Refining a Minibinder Against a ParB/Sulfiredoxin Domain Protein

The binder covered a largely polar surface of its target, a ParB/Sulfiredoxin domain-containing protein from unclassified Candidatus Saccharibacteria. The site comprised a loop leading into a helix, a second loop rich in histidine and arginine, and a neighboring charged patch. Every structure and binding outcome described here was predicted by computer, and none was measured.

The target sequence: MKVDFSEVKKVFLTDHDINHGSNKYAMKCLIDANEQCNGRWIRRELNSIEVQRIVLPNHRSHNRKISNLPLVPETGLTVEDTLKRLNLLADYATKNPCCWNIIQRSRTSKSPVFLITQPLERNRDHSKLANFTGHRLYHLDGLHRLVAWGLNGRYVDRKYEPITAFIVGR

The starting 77-residue minibinder: MLTKKQVKEIKAIIKELDKDESAAKKIMKDLEETGAKGTKTGKEAYYALSNVAFGAWKSARDLEDILADDAAEKAAQ

Co-folded model of the target and the binder:
Amino acid sequence: MKVDFSEVKKVFLTDHDINHGSNKYAMKCLIDANEQCNGRWIRRELNSIEVQRIVLPNHRSHNRKISNLPLVPETGLTVEDTLKRLNLLADYATKNPCCWNIIQRSRTSKSPVFLITQPLERNRDHSKLANFTGHRLYHLDGLHRLVAWGLNGRYVDRKYEPITAFIVGR
Amino acid sequence: MLTKKQVKEIKAIIKELDKDESAAKKIMKDLEETGAKGTKTGKEAYYALSNVAFGAWKSARDLEDILADDAAEKAAQ
Repeated sequence: MKVDFSEVKKVFLTDHDINHGSNKYAMKCLIDANEQCNGRWIRRELNSIEVQRIVLPNHRSHNRKISNLPLVPETGLTVEDTLKRLNLLADYATKNPCCWNIIQRSRTSKSPVFLITQPLERNRDHSKLANFTGHRLYHLDGLHRLVAWGLNGRYVDRKYEPITAFIVGR
Repeated sequence: MLTKKQVKEIKAIIKELDKDESAAKKIMKDLEETGAKGTKTGKEAYYALSNVAFGAWKSARDLEDILADDAAEKAAQ
């Protein structure tokens, strides 16, 4: 379903306190993505395969002196890659408690995710994605929710509930 | 390509940004726990500190990525 950017912003602000610095940044990314893709937004539900293939940016731990266990160690890994890695880490919660706490709070969230069909230009979150080809969805906002849902088993067929996404681009 | 001096100075800036992020987040937590965030000035301080914390984190990450790119460029020479 085609949607106007004004609806995309309204939905984002429903669940995001715009006064918080990380949410101001996410809104800037939505604005830039809107301009790059000429306002061509759709709203649709993703299946579990599509969600797991979403391409993620580098998300390093803020407490890097104590822990070298980033949530996403390099740009270009997918939700599936991230979940596989986290399942192999025995001590992630103690080594990155900030991200772990956000993930725990996000487990039951119903908030949509925000995606783009091509790398966002002039953005460090996407700067190394230029070599990707094919039909890919790239993260703009929703990283901790995407990971939290996967860790909570939501992508398994028996538990799967469709994920609402706002997607800009072709 | 970056000189050795420029790389050293950038790494020093990254360390200061990490300290600023941690300090800002510590104060934000204290504002929540004491209830000061419920006051006008405490709320304003909380959100200003949230901008400091996020900005420091993102700038440090971006600088580390640039240093990694520089090292890869030098290795390709």

The binder's second helix made most of the contacts, running from target Asp17 past Tyr25 and Arg60 to Lys128. Each variant was built from, and compared with, the best design so far, called the incumbent.

The first variant was N51L/E64D/I66R. Binder Asn51 had hydrogen-bonded to the backbone of target Gly21, Glu64 had formed salt bridges with target Arg60 and Arg64, and Ile66 had grazed target Arg124. According to the prediction, the variant bound far worse than the incumbent. No reliable arrangement of the complex emerged, so no substitution could be singled out, although leucine lacks a hydrogen-bonding side chain and a new arginine might have repelled target Arg124.

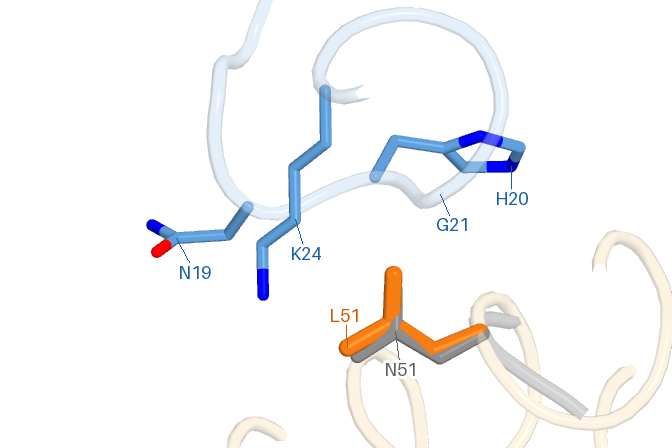
N51L overlaid on the earlier design's pose near target Asn19, Gly21 and Lys24, with the old side chain gray, the new one orange and target residues blue. Here and below, any dashes link polar atoms that lie close in one sampled model; the description keeps to bonds found in a majority of the models.

In E21Q/R61I/D65K, binder Glu21 had rested on target His62, Arg61 had engaged target Asn58, Arg60 and Asp125, and Asp65 had hydrogen-bonded to target Asn58. The model indicated that binding was likely much diminished. Again the binder could not be placed with confidence. Removing acids and adding a lysine plausibly suited this basic surface poorly.

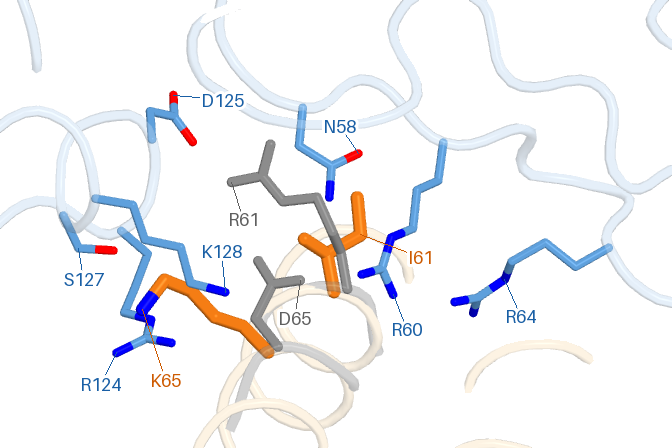
R61I and D65K overlaid on the earlier design's pose near target Asn58, Arg60 and Asp125.

R61S changed only binder Arg61, which had hydrogen-bonded to the backbone of target Asn58, packed against Asn58 and Arg60, and paired with Asp125. The predicted verdict was favorable, and the variant became the incumbent. Binder Ser61 hydrogen-bonded to target Arg64, while Lys58 took over the salt bridge to target Asp125 and Ile66 settled against target Arg124. A small, neutral residue probably relieved crowding and repulsion beside the target's arginines.

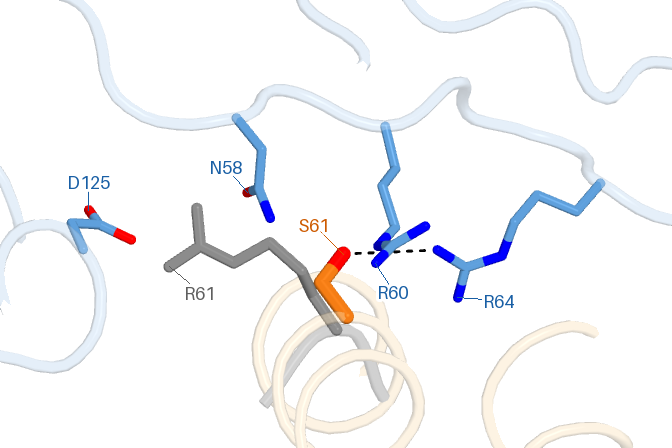
R61S with target Asn58, Arg60, Arg64 and Asp125.

E21Q/Y46R/Y47H altered binder Glu21, hydrogen-bonded to target His62; Tyr46, at the edge of target His20; and Tyr47, which hydrogen-bonded to target Asp17 and lay against Asp17 and Asn19. The computed call was far worse. Binder Gln21 bonded to the backbone of target His62 and Arg46 scarcely reached target His20, while His47 kept only the packing on target Asn19. Histidine may have been too short to reach target Asp17, though that substitution was not isolated.

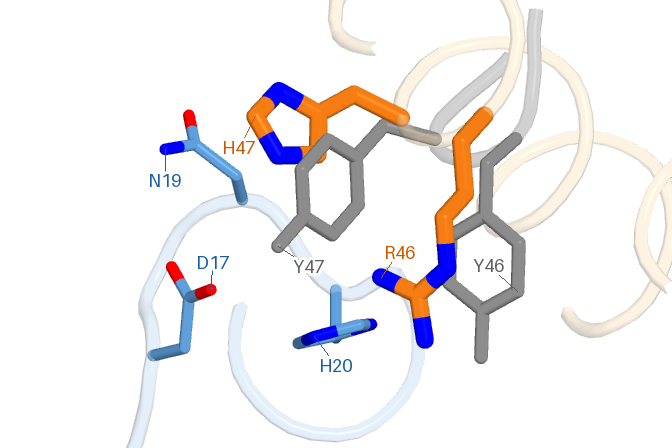
Y47H and Y46R with target Asp17, Asn19 and His20.

In E64L/A68E, binder Glu64 had been paired with target Arg60 and Arg64, whereas Ala68 had no lasting contact. The change was predicted to stabilize binding, and both substitutions were carried forward. Binder Leu64 packed against target Arg60, and Glu68 formed a salt bridge with it. Arginine offers a nonpolar stem as well as a charged tip, and moving the acid one helical turn along may have let the binder use both.

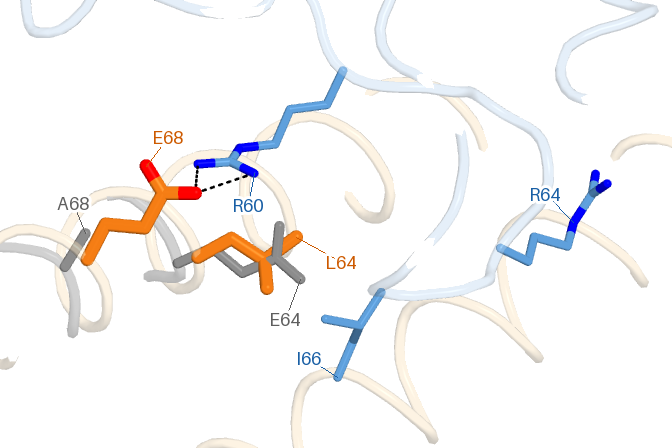
E64L and A68E with target Arg60, Arg64 and Ile66.

Y46K/D62E/L64F replaced binder Tyr46, marginal to target His20; Asp62, against target Arg124 but near the like charge of Asp125; and Leu64, on target Arg60. Interaction with the target was expected to be disfavored. Binder Glu62 gained a salt bridge to target Arg124, Phe64 spread across target Arg60, Arg64 and Asn68, and Lys46 remained peripheral. Binder Ile66 left target Arg124, but the contacts did not clearly explain the decline.

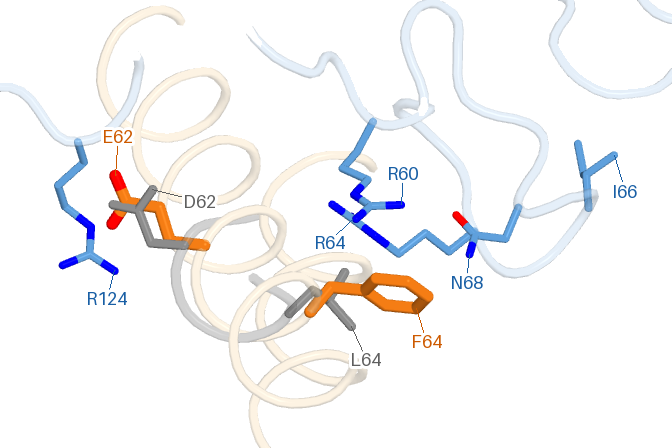
L64F and D62E with target Arg60, Arg64, Asn68 and Arg124.

In S22D/Y46W, binder Ser22 had lacked a steady partner and Tyr46 had only brushed target His20. The variant was predicted to bind worse than the incumbent. Binder Asp22 paired with target Lys65 and Trp46 packed on target His20, but Glu21 and Lys25 lost their hold on target His62. The first helix may have shifted, though neither substitution could be blamed alone.

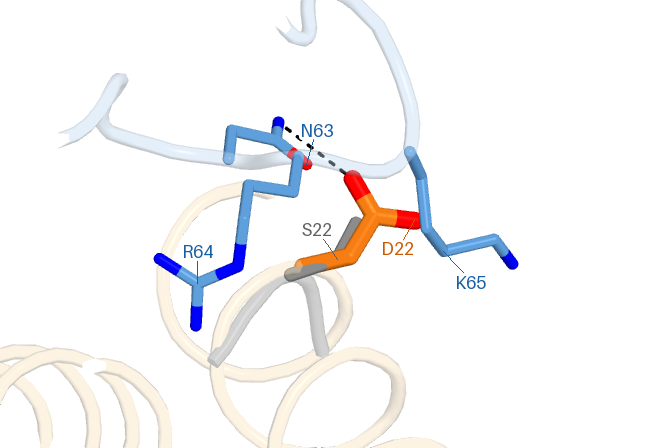
S22D with target Asn63, Arg64 and Lys65.

S50N replaced a binder serine that had touched target His20 and hydrogen-bonded to the backbone of Gly21. By the model's account, it likely had little effect on binding, and the incumbent stayed. Binder Asn50 preserved both interactions and added a hydrogen bond to target His20. Either small polar residue apparently served here.

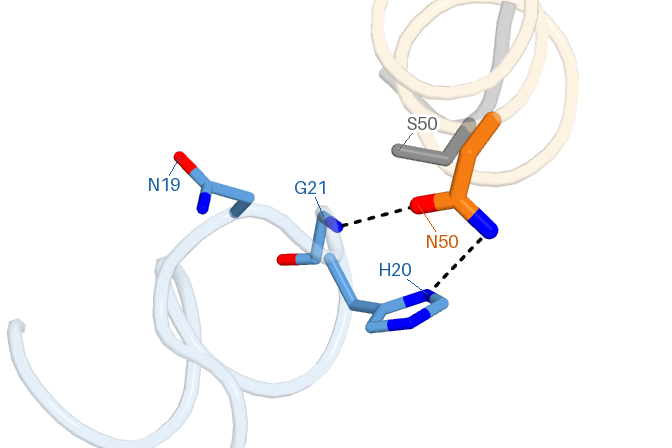
S50N with target Asn19, His20 and Gly21.

N51G removed the side chain of binder Asn51, which in this incumbent only skimmed target Asn19, His20, Gly21 and Lys24. The predicted verdict was neutral, and it was not retained. Binder Gly51 made only faint contact with target Gly21, suggesting that the asparagine had contributed little in this setting.

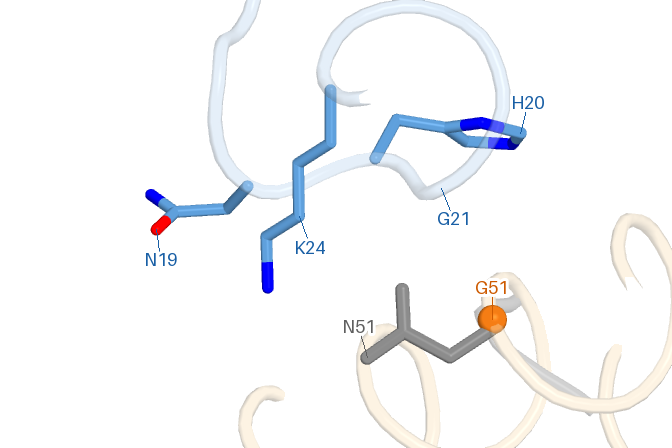
N51G with target Asn19, His20, Gly21 and Lys24.

A36L altered a binder loop residue with no persistent target contact. The computed call was no real difference, and the incumbent remained. The leucine also stayed clear of the target, so its added bulk presumably had nothing to act on.

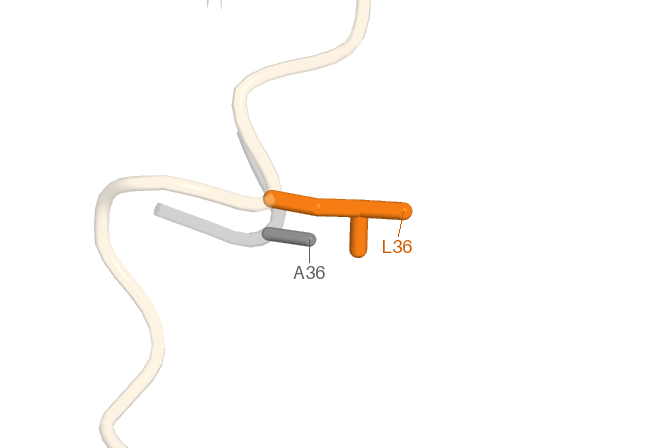
A36L, with no target residue near enough to be drawn.

In I27N/Y46W/S50N, binder Ile27 had been outside the interface, Tyr46 had grazed target His20, and Ser50 had contacted target His20 and Gly21. The combination was predicted to stabilize binding and became the incumbent. Binder Trp46 packed on target His20, Asn50 kept the bond to the Gly21 backbone, and Asn51 gained hydrogen bonds to target Lys24 and the backbone of Asn19. Binder Asn27 made no steady contact. The larger ring may have helped seat this end of the helix, but Y46W had also appeared in a losing variant and S50N alone had been neutral, so credit belonged to the set.

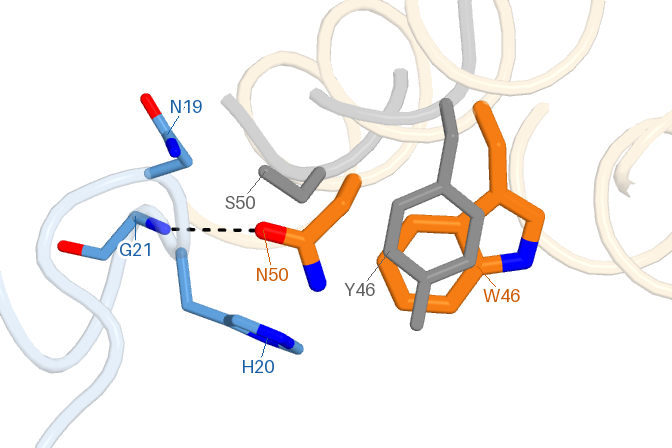
S50N and Y46W with target Asn19, His20 and Gly21.

D18N/E68I changed two binder acids: Asp18, salt-bridged to target Arg64, and Glu68, salt-bridged to target Arg60. Under this variant, interaction was predicted to be disfavored. Binder Asn18 and Ile68 hardly reached those arginines, and Leu64 lost its packing on target Arg64. Charge pairing with this loop probably mattered, although the share of each acid was unresolved.

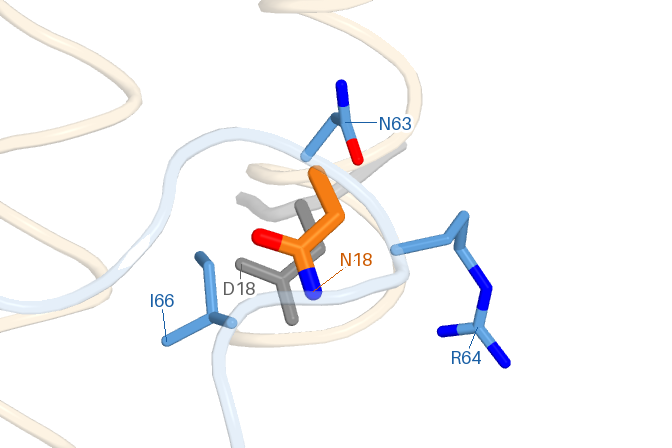
D18N with target Asn63, Arg64 and Ile66.

E21A shortened binder Glu21, which had packed on and hydrogen-bonded to target His62 and also bonded to the backbone of Asn63. The prediction had it binding about as well as the incumbent, which was kept. Binder Ala21 made no regular contact, while Lys25 picked up a hydrogen bond to the backbone of target His62. The glutamate seemed dispensable despite its contacts.

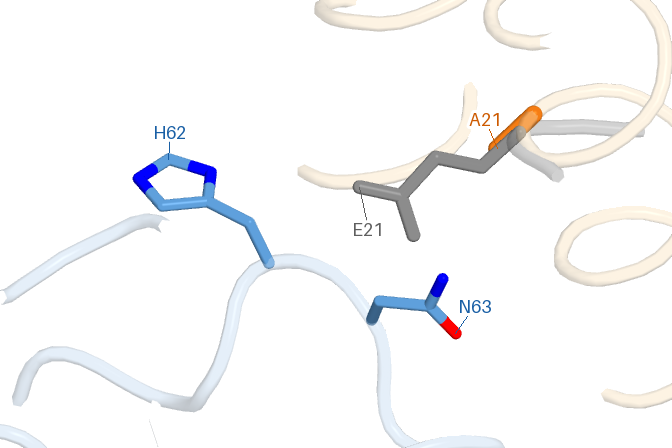
E21A with target His62 and Asn63.

E21N/K25T replaced the same glutamate together with binder Lys25, which had lightly touched target His62, Asn63 and Cys98. The model suggested essentially no effect on binding, and neither substitution was adopted. Binder Asn21 only grazed target His62, and Thr25 had no steady partner. Compensation by the lysine was therefore probably not needed to tolerate losing the glutamate.

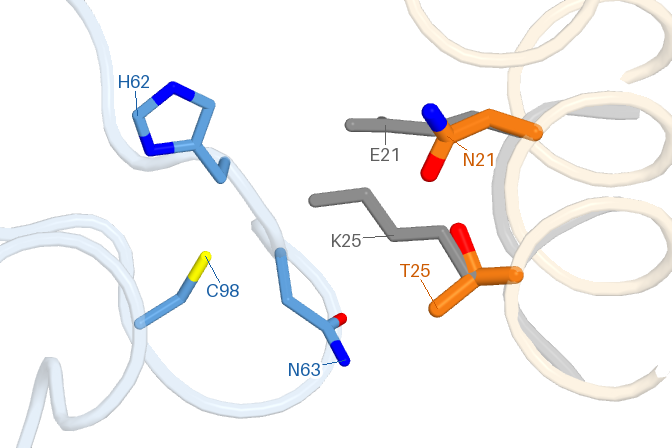
E21N and K25T with target His62, Asn63 and Cys98.

In E21Q/N51G/L64E, binder Glu21 had engaged target His62 and Asn63, Asn51 had bonded to target Asn19 and Lys24, and Leu64 had packed on target Arg60 and Arg64. The predicted verdict was unfavorable. Binder Gln21 bonded to the backbone of target His62, Gly51 lost contact, and Glu64 lay on target Arg60 and paired with Arg64. Losing the leucine may have been costly, as may losing an asparagine that now made hydrogen bonds. Gln21 had also accompanied each of its variants to a decline, always alongside other substitutions.

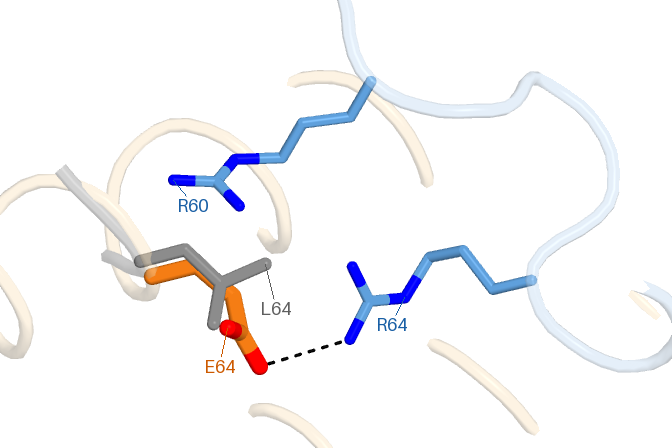
L64E with target Arg60 and Arg64.

W57S replaced binder Trp57, which had packed on target His59 and His62 and hydrogen-bonded to the backbone of target Arg60 and Ser61. The computed call was worse. Binder Ser57 scarcely met the loop, and Glu21 came away from target His62. As a lone substitution, it implicated the tryptophan directly, probably because indole supplies both a broad packing face and a hydrogen-bond donor.

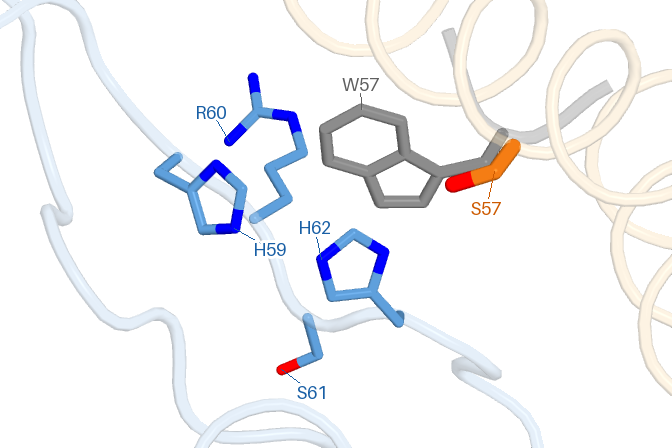
W57S with target His59, Arg60, Ser61 and His62.

S22D was then tried alone, replacing a binder serine that brushed target Asn63 and Lys65. It was predicted to be neutral for binding and was not carried forward. Binder Asp22 again paired with target Lys65, and Glu21 again left target His62. Other contacts shifted in both directions, so gains and losses apparently balanced.

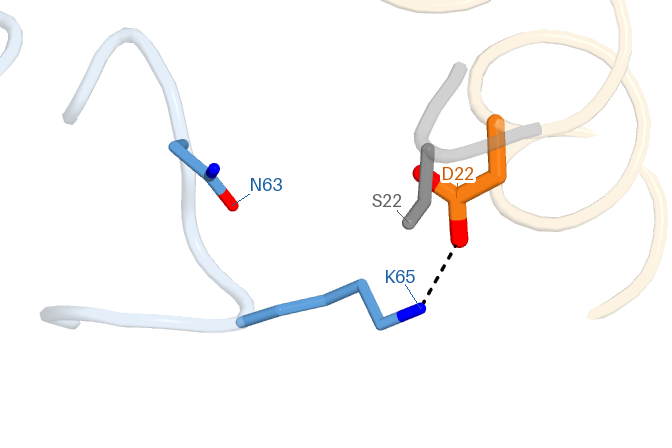
S22D with target Asn63 and Lys65.

In K19Q/F54Y/S61E, binder Lys19 had grazed target Lys65, Phe54 had packed on target Gly21, Ser22 and Tyr25, and Ser61 had hydrogen-bonded through its backbone to target Arg60. Interaction was expected to be strongly disfavored. Binder Gln19 lost contact, Tyr54 kept the same partners, and Glu61 paired with target Arg60 and Arg64, while Trp57 lost its bond to the backbone of target Arg60. The contacts left so large a decline unexplained, although a buried hydroxyl at position 54 or renewed bulk at 61 could have contributed.

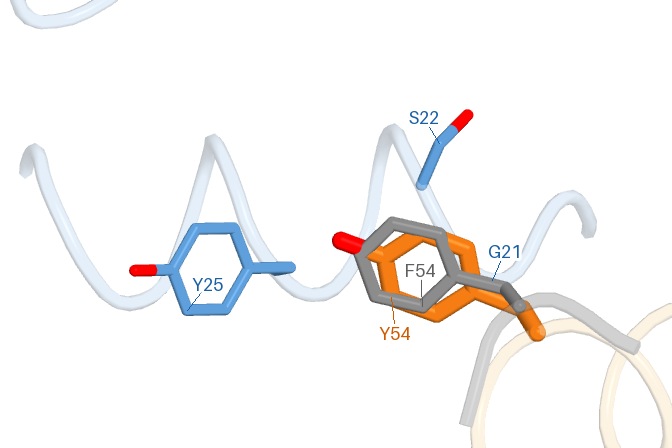
F54Y with target Gly21, Ser22 and Tyr25.

The best design overall carried I27N/Y46W/S50N/R61S/E64L/A68E. It was predicted to bind far better than the starting design, with a confidently modelled interface.

Its sequence: MLTKKQVKEIKAIIKELDKDESAAKKNMKDLEETGAKGTKTGKEAWYALNNVAFGAWKSASDLLDILEDDAAEKAAQ

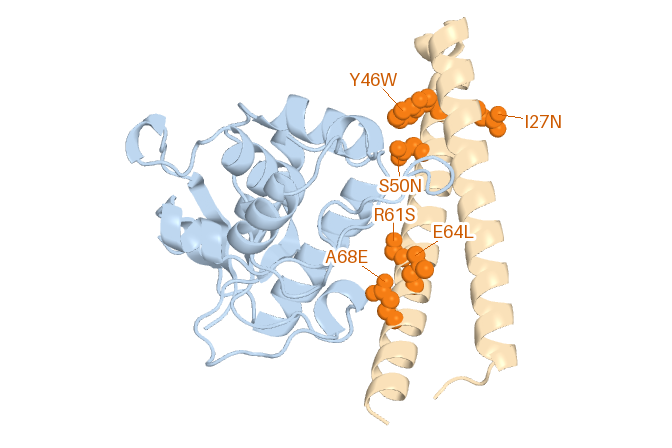
The whole final complex, with the target pale blue, the binder pale orange and side chains that differ from the start as orange spheres.

The predictions favored a binder helix that met this target with aromatic rings along one stretch and acids along the next. Binder Trp57, against the target's His59 to His62 loop, had the most direct support. The best design also placed Tyr47 at target Asp17 and Asn19, Phe54 against target Gly21, Ser22 and Tyr25, and Trp46 on target His20, though none was tested alone. Serine or asparagine suited binder position 50, beside the backbone of target Gly21, with Asn51 adding hydrogen bonds nearby.

Around target Arg60 and Arg64, the predictions favored a small, neutral serine at binder position 61, leucine at 64 together with glutamate at 68, and retention of Asp18 and Asp65. Farther along, binder Lys58 and Asp69 complemented target Asp125 and Lys128. Binder position 21 tolerated alanine or asparagine, and substitutions at 22 and 36 alone brought no predicted gain. The changes to avoid were shrinking Trp57, restoring arginine at 61 and, less certainly, stripping acids that faced the basic loop or shortening Tyr47. A new salt bridge was not in itself a sign of better predicted binding, since several appeared in variants that fared no better or worse.